Designing a minibinder against eosinophil cationic protein

The target is human eosinophil cationic protein, a strongly basic ribonuclease stored in the granules of eosinophils. The site combines helical surfaces with neighbouring loops, and it presents nonpolar and aromatic side chains alongside several arginines.

Target sequence: RPPQFTRAQWFAIQHISLNPPRCTIAMRAINNYRWRCKNQNTFLRTTFANVVNVCGNQSIRCPHNRTLNNCHRSRFRVPLLHCDLINPGAQNISNCTYADRPGRRFYVVACDNRDPRDSPRYPVVPVHLDTTI

The starting binder, 93 residues long: MSSEEVSELFEKVKEAMSPEKALSFLTLVKMHAEDGVDEKGMKDAMKLIIAVLKKFKGDVKDKEAYEELKKALVERENDIEFLKAFYKFVLSQ

Predicted structure:
Amino acid sequence: RPPQFTRAQWFAIQHISLNPPRCTIAMRAINNYRWRCKNQNTFLRTTFANVVNVCGNQSIRCPHNRTLNNCHRSRFRVPLLHCDLINPGAQNISNCTYADRPGRRFYVVACDNRDPRDSPRYPVVPVHLDTTI
Amino acid sequence: MSSEEVSELFEKVKEAMSPEKALSFLTLVKMHAEDGVDEKGMKDAMKLIIAVLKKFKGDVKDKEAYEELKKALVERENDIEFLKAFYKFVLSQ
Repeated sequence: RPPQFTRAQWFAIQHISLNPPRCTIAMRAINNYRWRCKNQNTFLRTTFANVVNVCGNQSIRCPHNRTLNNCHRSRFRVPLLHCDLINPGAQNISNCTYADRPGRRFYVVACDNRDPRDSPRYPVVPVHLDTTI
Repeated sequence: MSSEEVSELFEKVKEAMSPEKALSFLTLVKMHAEDGVDEKGMKDAMKLIIAVLKKFKGDVKDKEAYEELKKALVERENDIEFLKAFYKFVLSQ
């Protein structure tokens, strides 16, 4: 995570895009802060406020991290764009190329207390996208 | 007032930043714009948006465009009619 961004801000950059461009273009906003191409990423076609509301749902154990129980499942499926890296051997992050996988799924987010640099309106915020179902 | 004036500010973002950084910046602008539901919220959201914009200063494509964008937002940060138009446009994108 880039040090200039809070966990919630970085979550939004990685996973919130109501109308994402194609994955190859969309992933540049993430890979610009990385040393290598990210292998996979999901953009939820929803708003940050809607994901914050999901943090208010029943706490569950995180499907992909069993030691954590700060996960929350969305009540509805949302449109999403899942991006899969085509060229994992790319030597230059500007050359990362992705396959687009649109879908409609439930999502599970881990939520935690906000950073002091976040808006005080949301005391609990999404910090990790654990999975989609 | 004007949707045209706000649209011009968004074109200024694209002039000031590389495409990938403009995507990141605009995502965060939308995130904070969601808080602008009353006058206090609108002003508070713009303070956060300006703080975010300053985090991109060392990384701009066109410094003059960046400074013009920052000046425009700072000058209008308490102008409720501007903030209403700005948030309506941002959230429609």

All structures and outcomes here are computed predictions, and none has been measured.

The binder begins with its second helix lying across the site, from Glu20 beside target Arg28, past target Phe5, Ala12 and Ile13, to Asp35 beside target Arg121. Its third helix reaches target Gln4, Phe5 and Ser119. Each round alters the best design so far, called the template, and is compared with it. Changes carry forward only when they improve on the template.

Round 1 changes glutamate 20 to threonine and lysine 21 to phenylalanine, both in helix 2, and the modelled interaction gets weaker. Thr20 keeps the glutamate's contacts with target Arg28 and Asn32 and adds Ala29, while Phe21, like the lysine, only grazes target Tyr33. Elsewhere, binder Ser24 loses its hydrogen bond to the target backbone and Asp35 its salt bridge to target Arg121. Removing an acid near Arg28 may be costly, but the two changes cannot be separated.

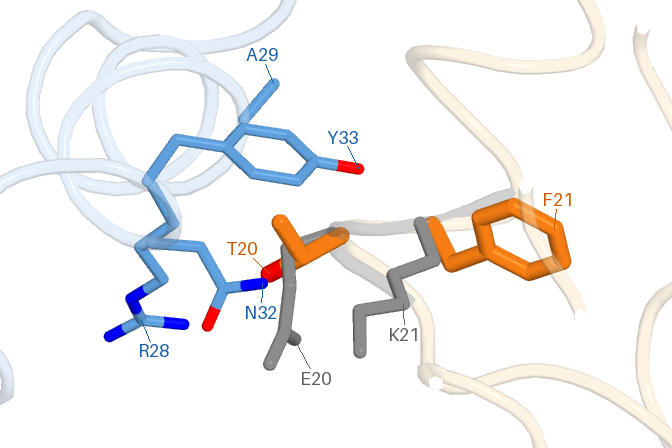
Glutamate 20 to threonine and lysine 21 to phenylalanine, with old side chains gray, new ones orange, and target Arg28, Ala29, Asn32 and Tyr33 blue. Only one of the repeated predictions is pictured each time, with dashes for its possible hydrogen bonds; a bond that most other predictions lack is treated as absent in the text.

Round 2 changes leucine 28 to threonine in helix 2, with a strongly negative predicted effect. The leucine rests against target Phe5, Gln9 and Ile13, whereas the threonine variant cannot be placed reliably on the target. A shorter, more polar side chain probably fails to cover this largely nonpolar patch.

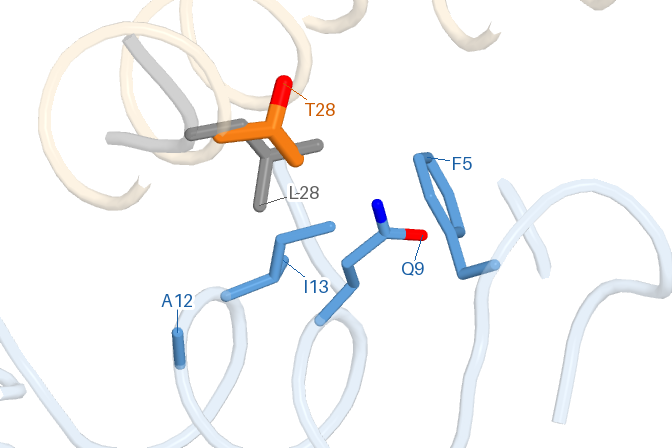
Leucine 28 to threonine, with target Phe5, Gln9, Ala12 and Ile13.

In round 3, changing aspartate 35 to isoleucine at the end of helix 2 makes the modelled interaction much weaker. The aspartate hydrogen bonds to target Ser119 and Tyr122 and pairs with Arg121. With isoleucine, the binder sits differently and position 35 meets target Gln9 and Ile13 instead. Lost polar contacts could be responsible, as could the branched shape of isoleucine.

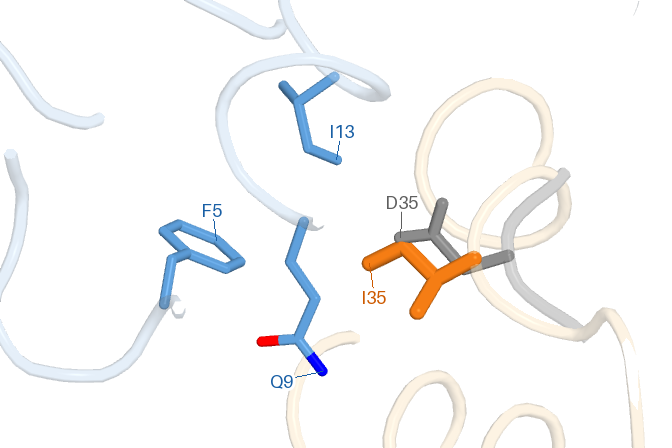
Aspartate 35 to isoleucine, with the old binder laid onto the new pose near target Phe5, Gln9 and Ile13.

Round 4 changes aspartate 35 to tryptophan, and the predicted effect is about neutral. The ring trades the aspartate's polar bonds for packing against target Ala49, Val52, Arg121 and Tyr122. The acid therefore seems replaceable and bulk tolerable, which suggests that isoleucine's difficulty is its branching close to the backbone.

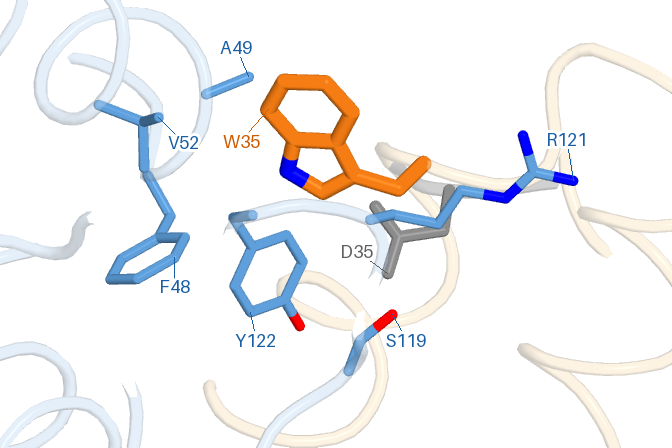
Aspartate 35 to tryptophan, with target Ala49, Val52, Arg121 and Tyr122.

Round 5 changes glycine 36 to alanine in the loop after helix 2. The modelled interaction gets stronger, and this design becomes the template. Neither residue touches the target consistently. Elsewhere, binder Lys21 gains packing against target Tyr33 and Glu34 against target Thr47, while Met31 and Glu34 give up some other contacts. Alanine restricts the backbone more than glycine does, so it may help indirectly by steadying the end of the helix.

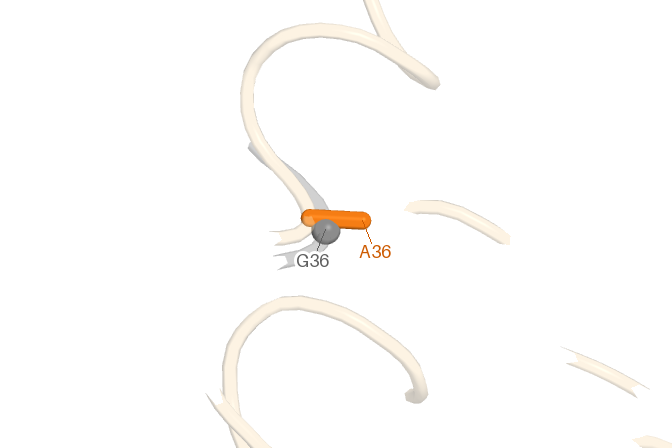
Glycine 36 to alanine, with no target residue near enough to be drawn.

Round 6 pairs threonine 27 to methionine in helix 2 with leucine 48 to arginine in helix 3, and the predicted effect is strongly negative. In the template, Thr27 lies against target Ala12 and Leu48 against target Ser119. The variant has no dependable bound arrangement, so its contacts cannot tell us which change is responsible.

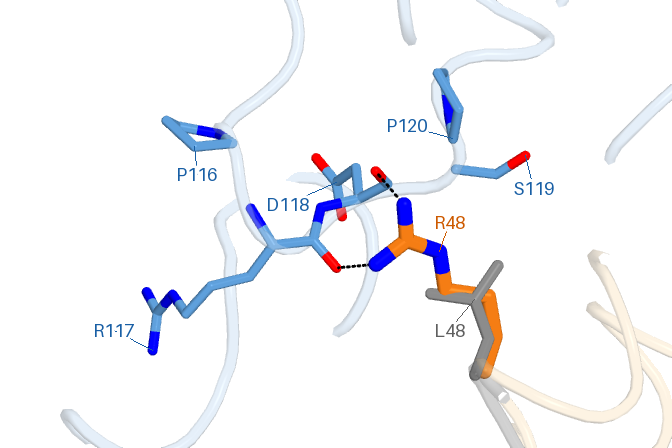
Leucine 48 to arginine, with the target loop from Pro116 to Pro120.

Round 7 changes glutamate 20 to glutamine, and the modelled interaction becomes far weaker. Both side chains touch target Arg28 and Asn32, so the contacts alone do not explain the loss. Glutamine has nearly the shape of glutamate but no charge, which points to an electrostatic attraction to this basic target, perhaps through Arg28.

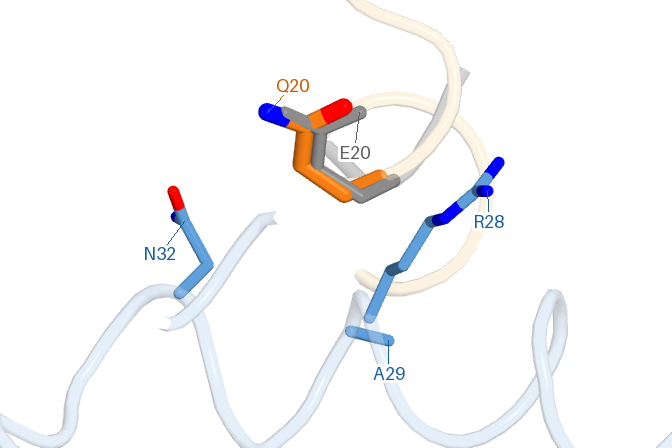
Glutamate 20 to glutamine, with target Arg28, Ala29 and Asn32.

In round 8, aspartate 35 to alanine has a slightly positive predicted effect, so the template now carries Ala35 and Ala36. Alanine gives up the hydrogen bond to target Tyr122 but still sits against that ring and Arg121. Binder Met31 regains target Ala8 and Gln9, and Glu34 recovers a hydrogen bond to the backbone of target Phe48. Alanine favors helices and, like aspartate and tryptophan, does not branch at its first side-chain carbon, which may suit this position.

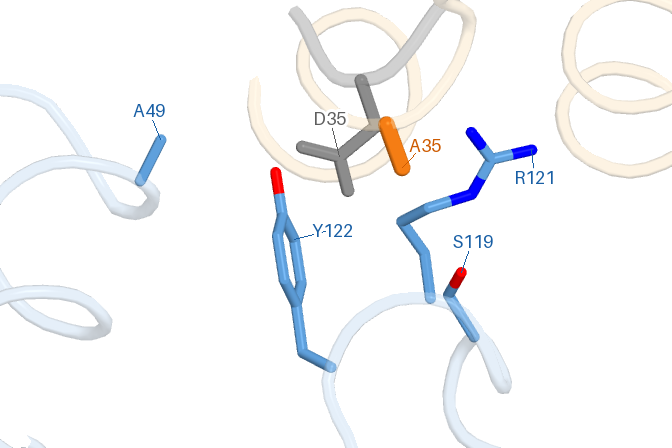
Aspartate 35 to alanine, with target Ala49, Ser119, Arg121 and Tyr122.

Round 9 combines serine 24 to asparagine in helix 2 with leucine 48 to arginine. The modelled interaction probably gets weaker. Asn24 keeps the serine's contact with target Ile13 and adds a hydrogen bond to the backbone of Ala29. Arg48 stays against target Ser119 and bonds to the backbone of Arg117 and Asp118. However, binder Lys21 and Phe56 lose their packing against target Tyr33 and Phe5, respectively, and these losses may outweigh the new bonds.

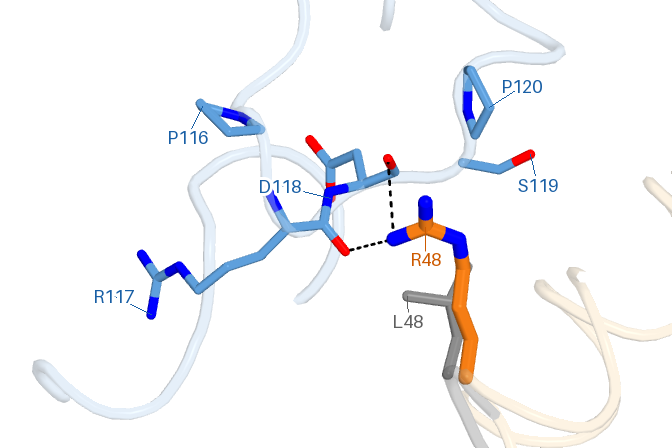
Leucine 48 to arginine, beside target Arg117, Asp118 and Ser119.

Round 10 applies threonine 27 to methionine and leucine 48 to arginine to the current template, and the modelled interaction is essentially unchanged. Met27 keeps the threonine's contact with target Ala12 and extends to Ile16, while Arg48 makes hydrogen bonds to the backbone of target Arg117 and Asp118 that leucine's side chain cannot. This variant differs from that of round 6 only in having Ala35, so the predicted effect of a change can depend heavily on the rest of the binder. The pair is not kept.

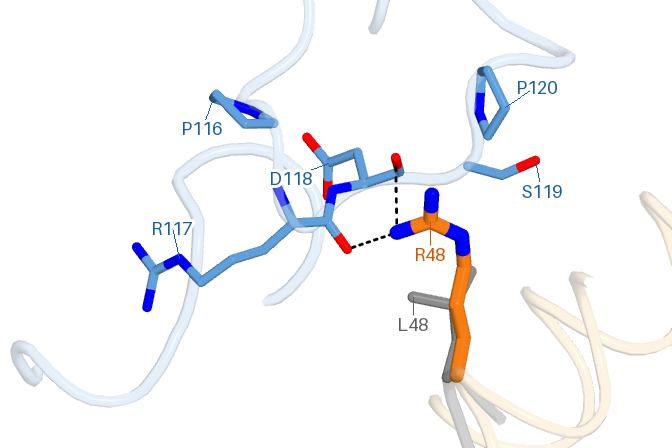
Leucine 48 to arginine, with target residues Pro116 through Pro120.

Round 11 changes threonine 27 to methionine alone, and the predicted effect is large and negative. Met27 again reaches target Ala12 and Ile16, but binder Lys21, Ser24 and Phe56 lose their packing against target Tyr33, Ile13 and Phe5, respectively. The longer side chain may disturb how the helices settle. Comparison with round 10 indicates that Arg48 offsets this cost, possibly by holding the target loop.

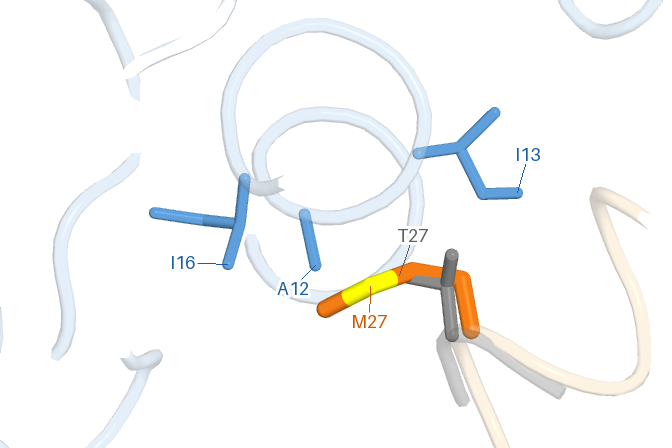
Threonine 27 to methionine, with target Ala12, Ile13 and Ile16.

Round 12 changes serine 24 to methionine and, in the loop after helix 2, aspartate 38 to tyrosine. The modelled interaction weakens. Where serine touches target Ile13, methionine also reaches Phe5, Ala29 and Tyr33, and binder Lys21 loses its packing against that tyrosine. Position 38 makes no lasting target contact in either form. Crowding at 24 and the loss of negative charge at 38 are both plausible causes.

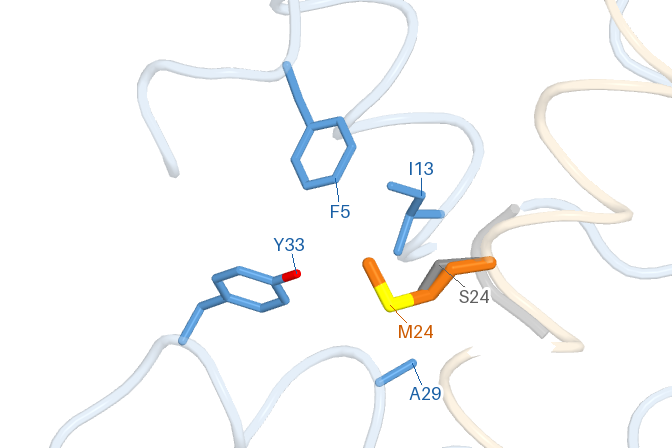
Serine 24 to methionine, with target Phe5, Ile13, Ala29 and Tyr33.

In round 13, leucine 28 to alanine accompanies alanine 35 to aspartate, and the modelled interaction gets much weaker. The template's packing against target Phe5, Gln9 and Ile13, and against Arg121 and Tyr122, gives way to an uncertain placement. Since the difference between aspartate and alanine at 35 is slight in round 8, the lost leucine is the likelier cause, in agreement with round 2.

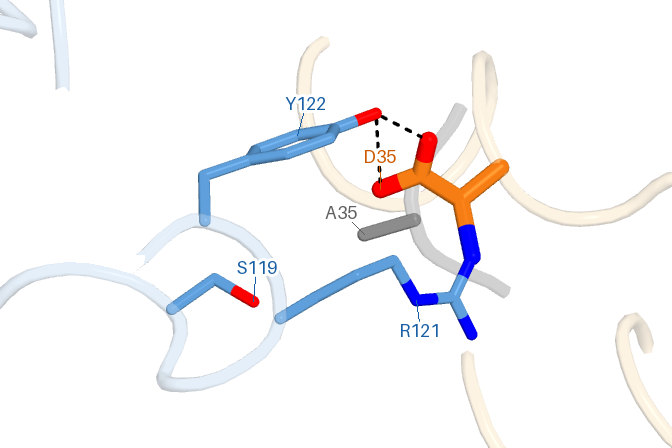
Alanine 35 to aspartate, with target Ser119, Arg121 and Tyr122.

Round 14 changes glutamate 34 to tryptophan in helix 2, with a sharply negative predicted effect. The glutamate lies against target Phe48 and Ala49 and hydrogen bonds to their backbone, but with tryptophan no convincing complex emerges. These target residues begin a helix, where exposed backbone amides typically welcome a carboxylate. Tryptophan cannot accept such bonds and may also be too large.

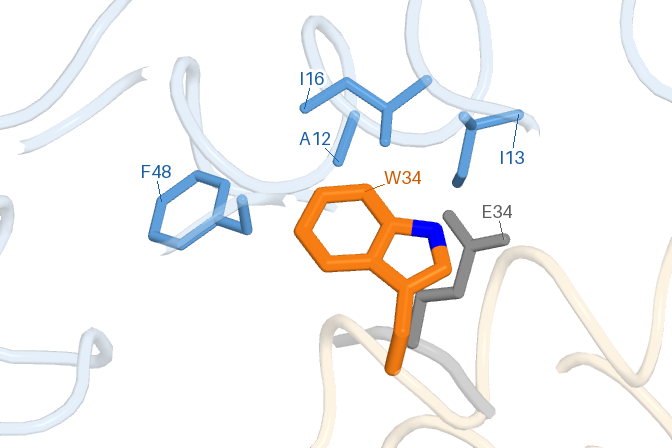
Glutamate 34 to tryptophan, with the old binder laid onto the new pose near target Ala12, Ile13, Ile16 and Phe48.

Round 15 changes glutamate 20 to aspartate. The predicted effect is roughly neutral, and Glu20 stays. The shorter acid still touches target Arg28, adds Ala29 and hydrogen bonds to Asn32. Set beside the glutamine of round 7 and the threonine of round 1, this suggests that charge matters more here than length.

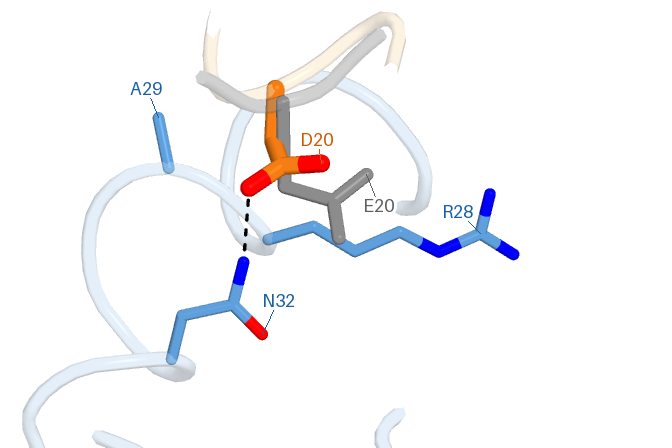
Glutamate 20 to aspartate, with target Arg28, Ala29 and Asn32.

Round 16 joins lysine 21 to tyrosine with glutamate 34 to tryptophan, and the modelled interaction is far weaker. In the template, Lys21 rests against target Asn32 and Tyr33 and hydrogen bonds to the latter, while Glu34 holds the backbone of target Phe48 and Ala49. The variant finds no well-defined position. Trp34 alone is enough to cause this, so we learn little about Tyr21.

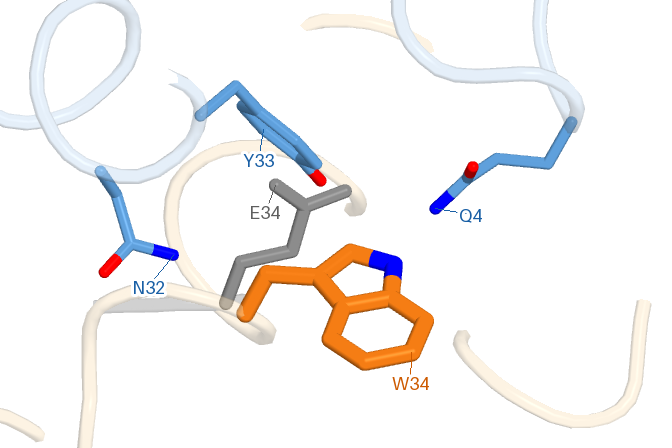
Glutamate 34 to tryptophan, with the old binder laid onto the new pose near target Gln4, Asn32 and Tyr33.

Round 17 changes leucine 48 to lysine and lysine 55 to valine, both in helix 3. The modelled interaction gets stronger, and both are kept. Where Leu48 touches target Ser119, Lys48 lies along Arg117 and hydrogen bonds to the backbone of Pro116. Val55 loses the lysine's hydrogen bond to target Gln4 but stays against it, and it removes a positive charge close to target Arg117. The new backbone bond, relief of repulsion, or both could account for the gain.

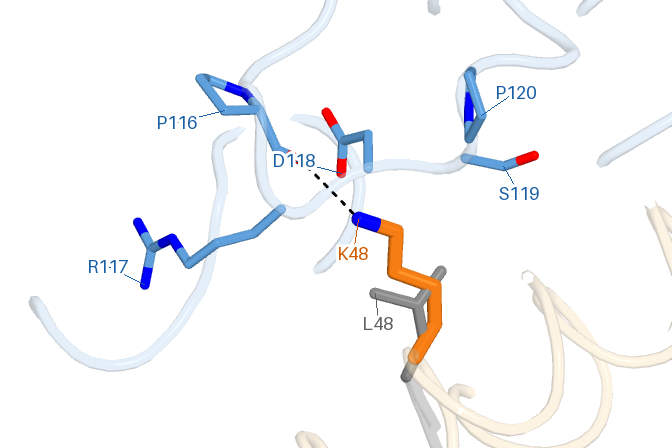
Leucine 48 to lysine, with the target loop from Pro116 to Pro120.

The best design overall carries Ala35, Ala36, Lys48 and Val55. Its modelled interaction is far stronger than that of the starting binder, and its interface is predicted with confidence.

Final sequence: MSSEEVSELFEKVKEAMSPEKALSFLTLVKMHAEAAVDEKGMKDAMKKIIAVLKVFKGDVKDKEAYEELKKALVERENDIEFLKAFYKFVLSQ

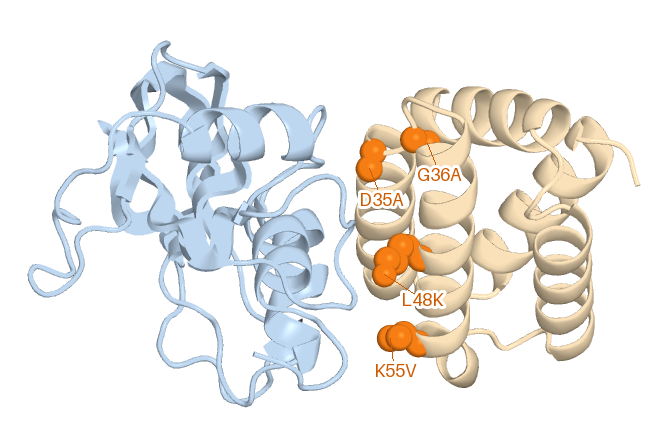
The whole final complex, with the target pale blue, the binder pale orange, and side chains that differ from the start as orange spheres.

The predictions favor a binder whose second helix carries the interface, with a nonpolar centre and an acid toward each end. Leu28 covers target Phe5, Gln9 and Ile13, with Met31 nearby against target Phe48. Glutamate or aspartate at 20 faces target Arg28, and Glu34 bonds to the target backbone at Ala49. The favored design keeps small side chains at 24 and 27 and lysine at 21, and it has alanine at 35 and 36. On helix 3, the predictions favor a long hydrogen bond donor at 48, reaching the target loop around Pro116, in combination with an uncharged valine at 55.

They disfavor shrinking Leu28, neutralizing position 20, and placing tryptophan at 34 or isoleucine at 35. Larger side chains at 24 and 27 also call for caution: they can touch more of the target, yet no design carrying one shows a stronger modelled interaction than its template.